# Pairing a minibinder with a halobacterial hydrolase

The target is a nitrilase-related carbon-nitrogen hydrolase from Halobacteria, possibly just one domain of it. The site comprises its N-terminal strand, a nearby helix and its C-terminal stretch. All structures and outcomes here are computational predictions, not experimental measurements.

Target: MRMRQVATCQFEPAVGDTDSNIASIEKFARDLPDAVEFTVFPELCVTGYDLDIVQTQQFSIPGSMTERLSEVAHATETDLVVGLPEADGDSVYNSLVYISKSGVEATYRKQKLWGDEADQFDAGTTPVTVETSIGTLDYCCVTT

Starting binder, 72 residues: RLLKSQRFNVGDGDTLDVEIYDDDDDDDDDVAIAIPYQGSARRAVYIIQFRVTRNPDGTPKVSIRVRRLPVQ

Folding the sequences together gives this model.
Amino acid sequence: MRMRQVATCQFEPAVGDTDSNIASIEKFARDLPDAVEFTVFPELCVTGYDLDIVQTQQFSIPGSMTERLSEVAHATETDLVVGLPEADGDSVYNSLVYISKSGVEATYRKQKLWGDEADQFDAGTTPVTVETSIGTLDYCCVTT
Amino acid sequence: RLLKSQRFNVGDGDTLDVEIYDDDDDDDDDVAIAIPYQGSARRAVYIIQFRVTRNPDGTPKVSIRVRRLPVQ
Repeated sequence: MRMRQVATCQFEPAVGDTDSNIASIEKFARDLPDAVEFTVFPELCVTGYDLDIVQTQQFSIPGSMTERLSEVAHATETDLVVGLPEADGDSVYNSLVYISKSGVEATYRKQKLWGDEADQFDAGTTPVTVETSIGTLDYCCVTT
Repeated sequence: RLLKSQRFNVGDGDTLDVEIYDDDDDDDDDVAIAIPYQGSARRAVYIIQFRVTRNPDGTPKVSIRVRRLPVQ
């Protein structure tokens, strides 16, 4: 069994500036070693973690924002795990999306909301299992 | 099923927990990874290197190594 590599990136998103945040994601992904199979980015990193901005910036999944992220995955030749606020009908979710050059592979909706999050987001109710290029990624028990 | 959990001190009082799961009975080397981060780093990249192999008795053997990349 060969050694496998994944990455996690911490950066400080520009609140409300999605173009700057996507540029940051691309820069980190581009500079990773070739052996890294996917990279995890911060919760709500597309908009920044600001519950007021989430009221005005929400994204359908799939949609134009996940298409932009898929273009980044293609250009950088790596899969991305990206946090963003998801709109679905009247509901808004704190979502984590696995994105390949082919598009959205899976979406996880944060199930256990803390503090002021419960005022802004609905809770996810469905466990998610993801087939990835490195195997199955399972989100089904994010909290106890 | 959680196979291994290991905490790494990554500097400046920050920690990175790496959890490796086996999520089915297949031979496909299916793993799930959770990488909780606790700390104040404004800009950091961590590489998690891992391997899941088998002991002679067929039980899983998990090794994990974490390194921080320089960030400009």

Binder residues 42 to 51 run antiparallel to target residues 1 to 12. Each design adds binder mutations to the parent, the best design so far, and is compared with it.

## The ends of the paired strand

Design 1. What do Arg42Ser, Ala44Tyr and Val52Tyr do? Arg42 makes a salt bridge and backbone hydrogen bond with target Glu12, Ala44 pairs with target Gln10, and Val52 grazes target Met1.

Result: The calculation strongly disfavors this design and finds no reliable binding arrangement. Lost charge or added bulk could be responsible.

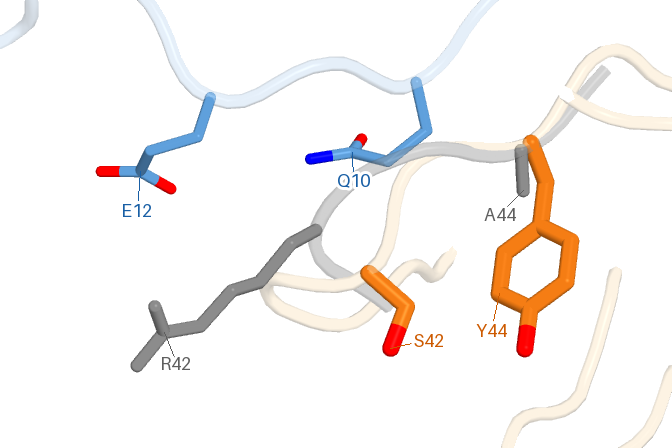
Ala44Tyr and Arg42Ser by target Gln10 and Glu12, with old side chains gray, new ones orange and target residues blue. In every panel, a dashed line is a polar contact in that particular model; some don't hold up in repeat predictions, and the text doesn't count them.

Design 2. How do Arg42Thr and Phe50Leu fare? Arg42 bridges to target Glu12, while Phe50 pairs with target Arg4 and rests against it.

Result: This is a poorer predicted binder. Both backbone bonds survive, but the salt bridge and Arg4 packing disappear, suggesting that side chains matter alongside strand pairing.

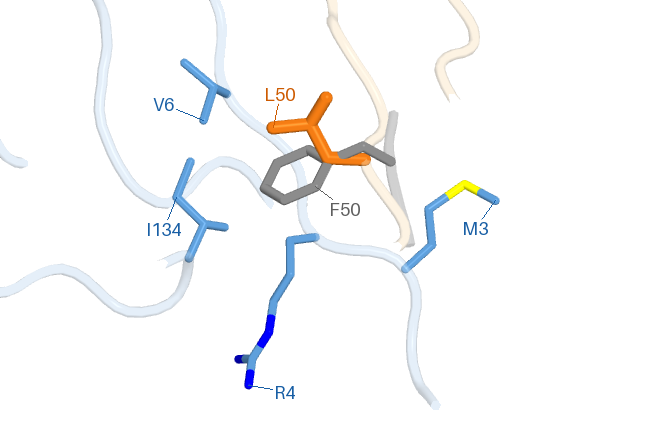
Phe50Leu with target Met3, Arg4, Val6 and Ile134.

Design 3. What follows from Phe50Glu and Arg51Ile? Phe50 lies against target Arg4; Arg51 touches target Met1 and Met3, hydrogen-bonding to the Met1 backbone.

Result: The pair is heavily disfavored by the calculation, leaving no trustworthy model of the complex. Glutamate may substitute poorly for the ring, despite the nearby positive charge.

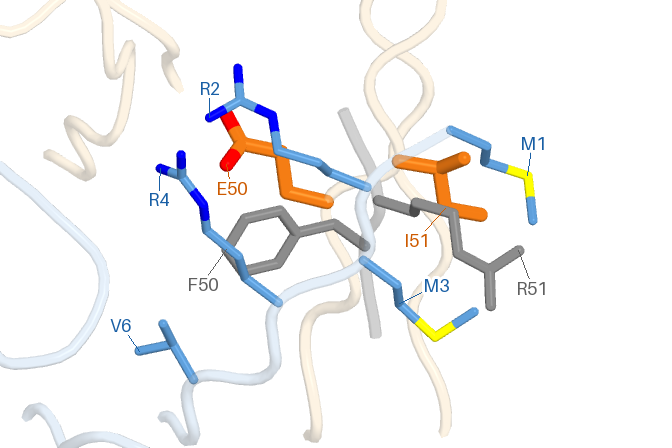
Phe50Glu and Arg51Ile with target Met1 through Arg4 and Val6.

## The loops and their neighbors

Design 4. What about Asp30Asn and Pro36Ala? Asp30 hydrogen-bonds to target Thr136, and Pro36 has no lasting target contact.

Result: The calculation favors this design, which becomes the parent. Asn30 also bonds to the Thr136 backbone, plausibly because an amide can donate hydrogen bonds. Ala36 makes no steady contact but might suit a strand better than proline.

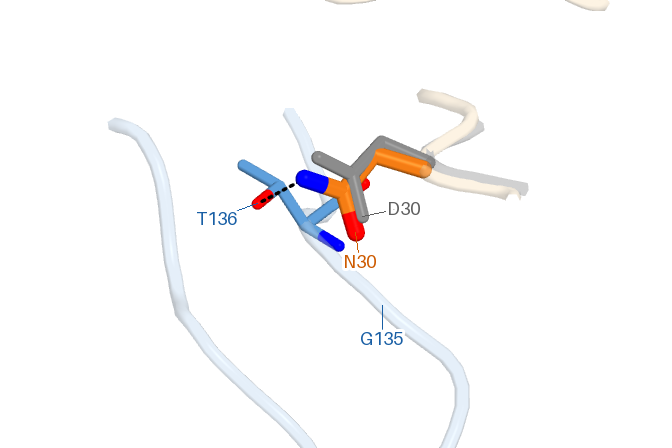
Asp30Asn beside target Gly135 and Thr136.

Design 5. How do Arg42Gln, Phe50Ala and Gln72Ser compare? The old residues bridge to target Glu12, cover target Arg4 and brush target Lys27, respectively.

Result: The design is a much poorer predicted binder. Gln42 hydrogen-bonds to Glu12 without a salt bridge, Ala50 keeps only its backbone bond, and Ser72 loses touch. Missing charge and missing ring may both contribute.

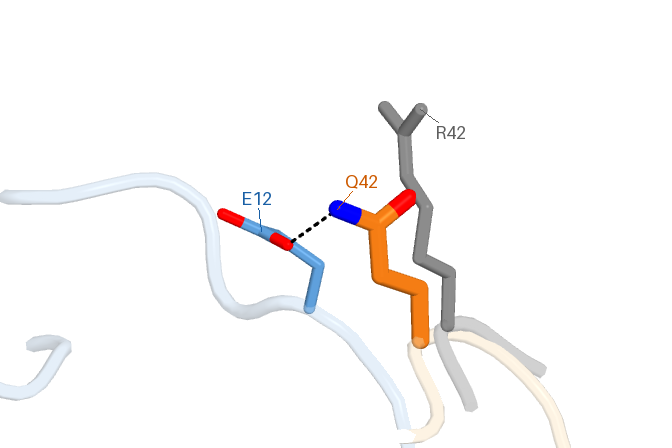
Arg42Gln beside target Glu12.

Design 6. What happens with Gln49Glu and Arg51Glu? Gln49 lies against target Met3 and Gln5, and Arg51 against target Met1 and Met3.

Result: Predicted binding is about the same, so the parent stays. Both glutamates retain that packing; Glu49 adds a hydrogen bond to Gln5, and Glu51 reaches target Arg2. These positions appear tolerant of negative charge.

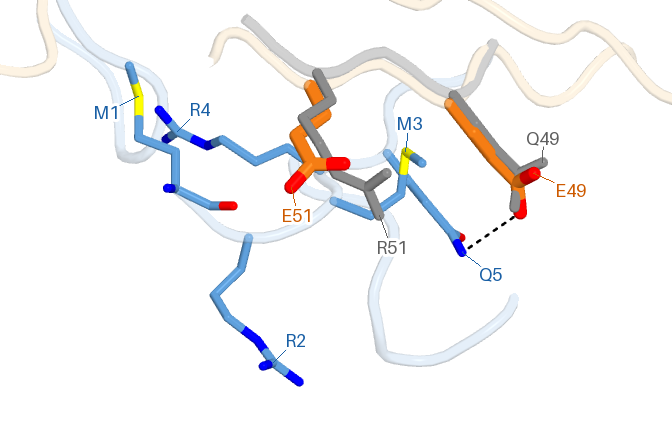
Gln49Glu and Arg51Glu along target Met1 through Gln5.

Design 7. What comes of Asp28Pro, Arg42Lys and Leu69His? Asp28 has no steady partner, Arg42 bridges to target Glu12, and Leu69 touches target Pro33.

Result: This better predicted binder becomes the parent. Pro28 meets target Met1, and Lys42 keeps its bonds to Glu12 while adding packing. His69 stays against Pro33 and hydrogen-bonds to the backbone of target Asp31. Any of these gains could explain the improvement.

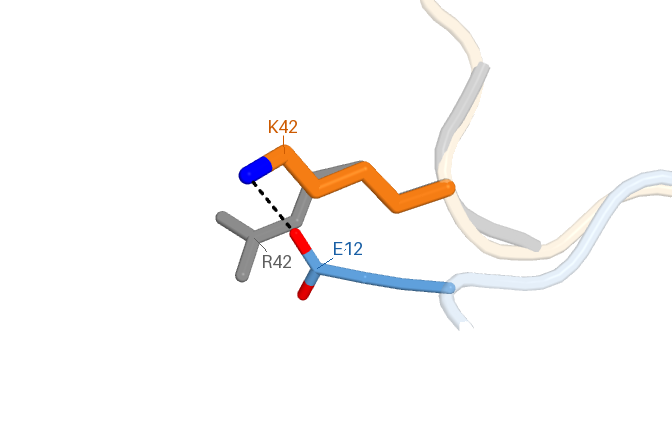
Arg42Lys beside target Glu12.

## Along the strands

Design 8. What is the effect of Gln38Asn and Val45Ala? Gln38 grazes target Thr144, while Val45 nestles against target Cys9 and Phe28.

Result: The calculation shows no clear preference, and the parent stays. Asn38 has no steady contact, and Ala45 loses Cys9 but keeps Phe28, which may be enough.

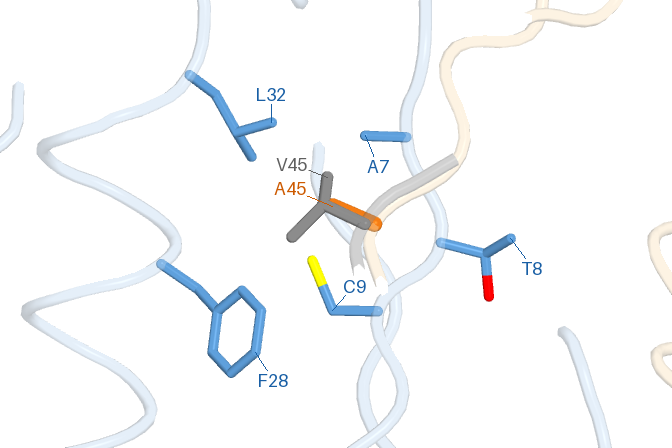
Val45Ala with target Ala7, Thr8, Cys9, Phe28 and Leu32.

Design 9. Where do Tyr37Glu and Val52Met lead? Tyr37 leans on target Gln10, and Val52 only skims target Met1.

Result: They give a poorer predicted binder. Glu37 gains hydrogen bonds to target Thr8, Gln10 and the Val142 backbone, while Met52 still skims Met1. Binder Leu16 and Tyr46 lose their packing against Thr8, but the contacts offer no clear reason for the decline.

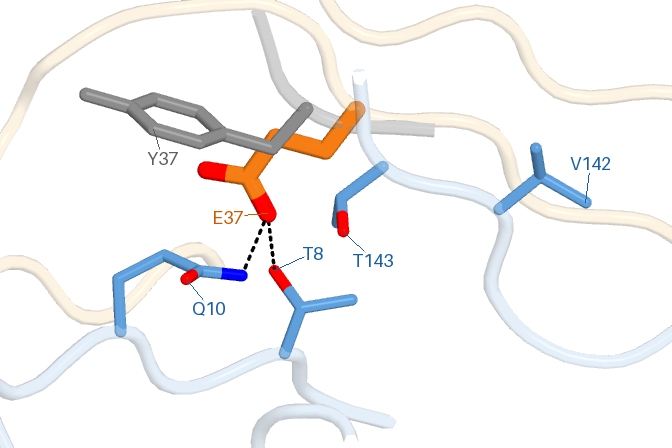
Tyr37Glu with target Thr8, Gln10, Val142 and Thr143.

Design 10. How do Val31Ser, Ala44Thr and Ile48Trp perform? The old residues pair by backbone with target Thr136, Gln10 and Val6, respectively; Ile48 also presses against Val6.

Result: The calculation strongly disfavors them. Thr44 and Trp48 stay paired, and Trp48 hydrogen-bonds to target Thr8. However, Ser31 loses its backbone bond, as does binder Lys42, suggesting that the interface loosens at its edges.

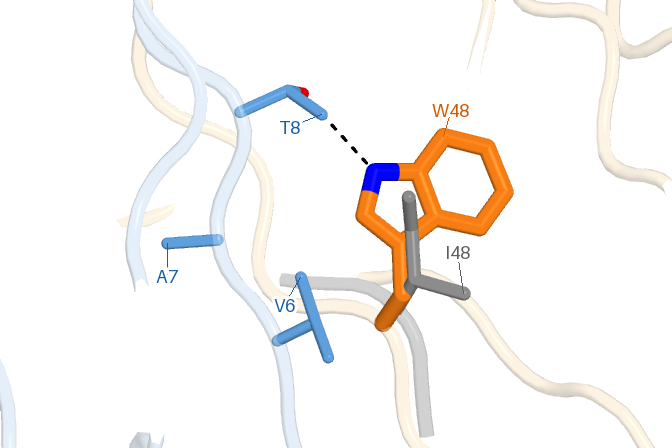
Ile48Trp with target Val6, Ala7 and Thr8.

Design 11. What do Asn30Tyr, Gln49Tyr and Phe50Arg bring? Asn30 bonds to target Thr136, Gln49 touches target Met3 and Gln5, and Phe50 pairs with target Arg4.

Result: This is a far poorer predicted binder, and it shifts on the target. Tyr30 bonds to the Arg4 backbone instead, Tyr49 loses its contacts, and Arg50 no longer pairs. Repulsion between Arg50 and Arg4 may contribute.

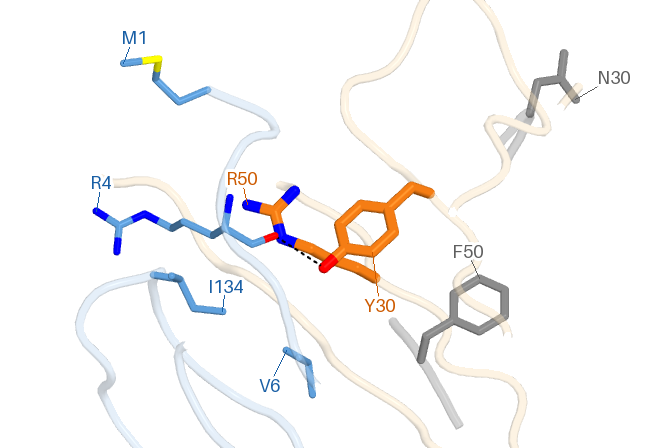
Phe50Arg and Asn30Tyr with target Met1, Arg4, Val6 and Ile134, the old binder overlaid on the new pose.

Design 12. What about Ala44Ile with Phe50Glu? Ala44 pairs with target Gln10, and Phe50 both pairs with and covers target Arg4.

Result: The combination is sharply disfavored by the calculation. Ile44 adds contact with Gln10, but Glu50 keeps only the backbone bond, and binder Ile48 and Arg51 lose packing. The ring may help seat this end of the strand.

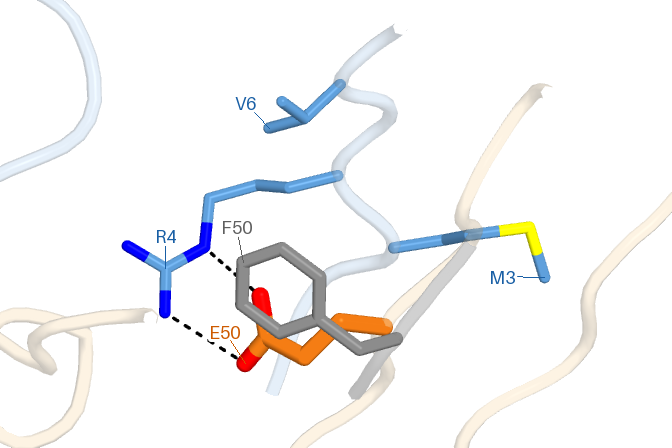
Phe50Glu with target Met3, Arg4 and Val6.

Design 13. How do Ala34Ile, Tyr46Trp and Ile48Leu fare? Ala34 brushes target Cys141; Tyr46 and Ile48 pair with and lie against target Thr8 and Val6, respectively.

Result: The design is a poorer predicted binder. Ile34 grazes target Tyr139, Trp46 additionally reaches target Gln10, and Leu48 retains the old contacts. These contacts do not explain the decline.

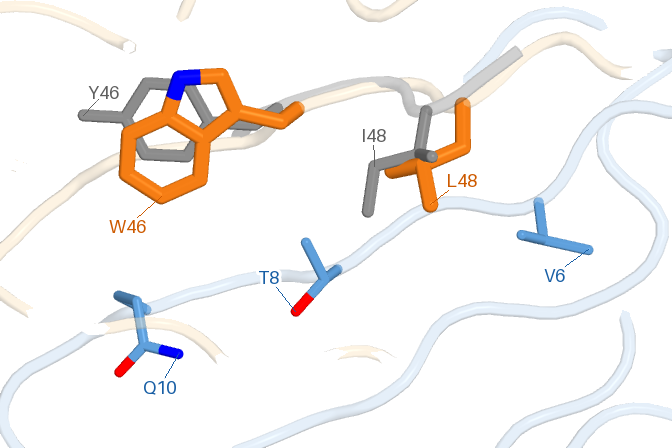
Tyr46Trp and Ile48Leu with target Val6, Thr8 and Gln10.

Design 14. What follows from Tyr46Asn and Arg54Phe? Tyr46 pairs with and rests on target Thr8; Arg54 has no steady partner.

Result: Predicted binding is essentially unchanged, and the parent stays. Asn46 keeps the backbone bond, and Phe54 finds no partner. Binder residues 16, 35 and 46 all lose their Thr8 packing, so that loss alone probably does not explain design 9.

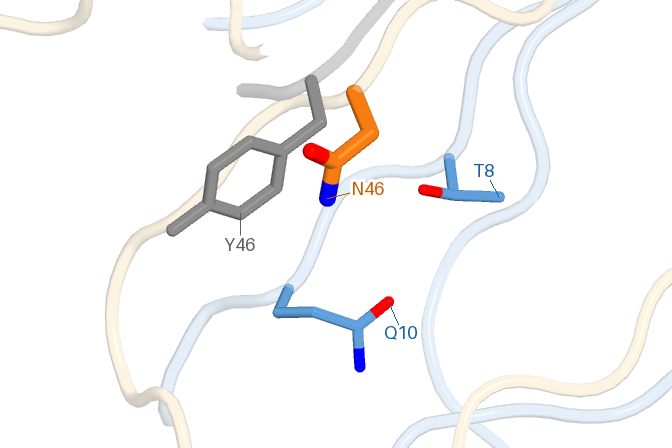
Tyr46Asn with target Thr8 and Gln10.

Design 15. What do Gln38Thr and Arg51Val do? Gln38 skims target Thr144, and Arg51 lies against target Met3.

Result: The calculation rates this level with the parent, which stays. Thr38 still skims Thr144, while Val51 touches target Met1 and Met3. Position 51 apparently needs no charge, pointing toward Phe50Glu as the likelier problem in design 3.

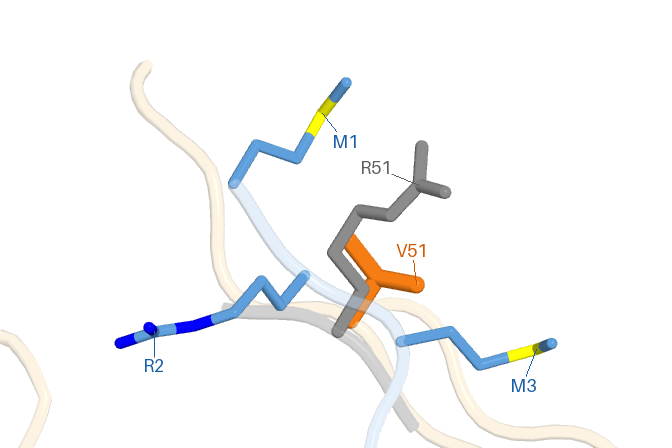
Arg51Val with target Met1, Arg2 and Met3.

Design 16. What happens with Asn30Gln, Ala32Thr and Ala44Tyr? Asn30 hydrogen-bonds to target Thr136, Ala32 touches target Asp138, and Ala44 pairs with target Gln10.

Result: This design is disfavored by the calculation. Thr32 bonds to Asp138 and reaches target Tyr139, but the longer Gln30 loses its hydrogen bond. Tyr44 stays paired while binder Lys42 loses its backbone bond to target Glu12, perhaps through crowding.

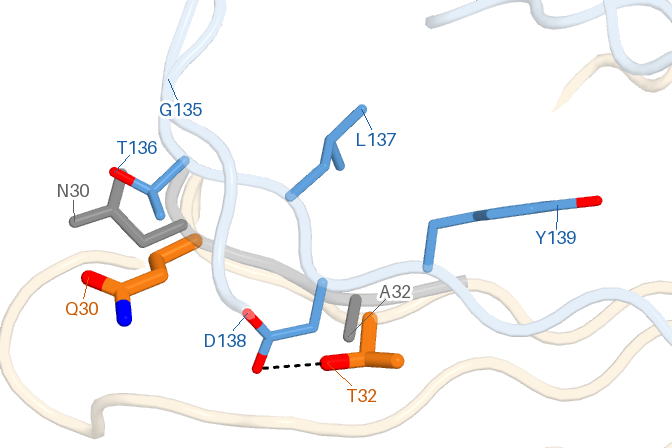
Ala32Thr and Asn30Gln along target Gly135 through Tyr139.

## What this target wants

Design 7 is the best overall, a far better predicted binder than the start, with a confidently modelled interface. It carries Asp28Pro, Asp30Asn, Pro36Ala, Arg42Lys and Leu69His.

Final binder: RLLKSQRFNVGDGDTLDVEIYDDDDDDPDNVAIAIAYQGSAKRAVYIIQFRVTRNPDGTPKVSIRVRRHPVQ

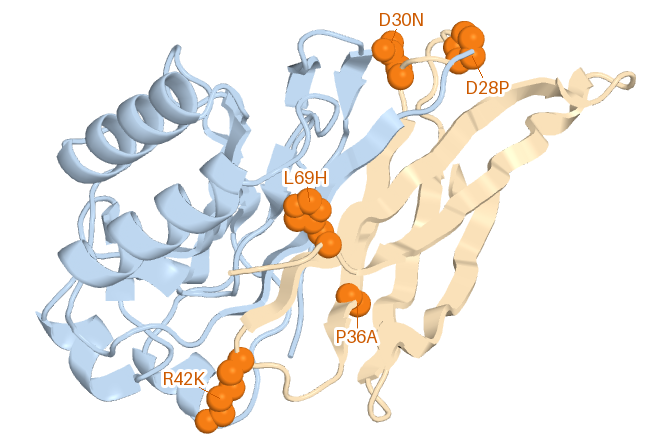
The final complex, target pale blue and binder pale orange, with side chains that differ from the start as orange spheres.

The predictions favor unbroken backbone pairing of binder residues 42, 44, 46, 48 and 50 with target Glu12, Gln10, Thr8, Val6 and Arg4. On the binder, they favor a positive side chain at 42, small alanine at 44, isoleucine at 48 and phenylalanine at 50. Around that strand, the preferred design sets Asn30 and Val31 against target Thr136, Pro28 against target Met1, Tyr37 against target Gln10, and His69 by target Asp31 and Pro33. Binder positions 38, 45, 46, 49, 51 and 54 tolerate some substitutions.

The calculations argue against removing the charge at 42, enlarging 44, lengthening 30 or replacing the ring at 50, and extra hydrogen bonds do not guarantee better predicted binding. Since every design combines mutations, these preferences for individual positions remain inferences.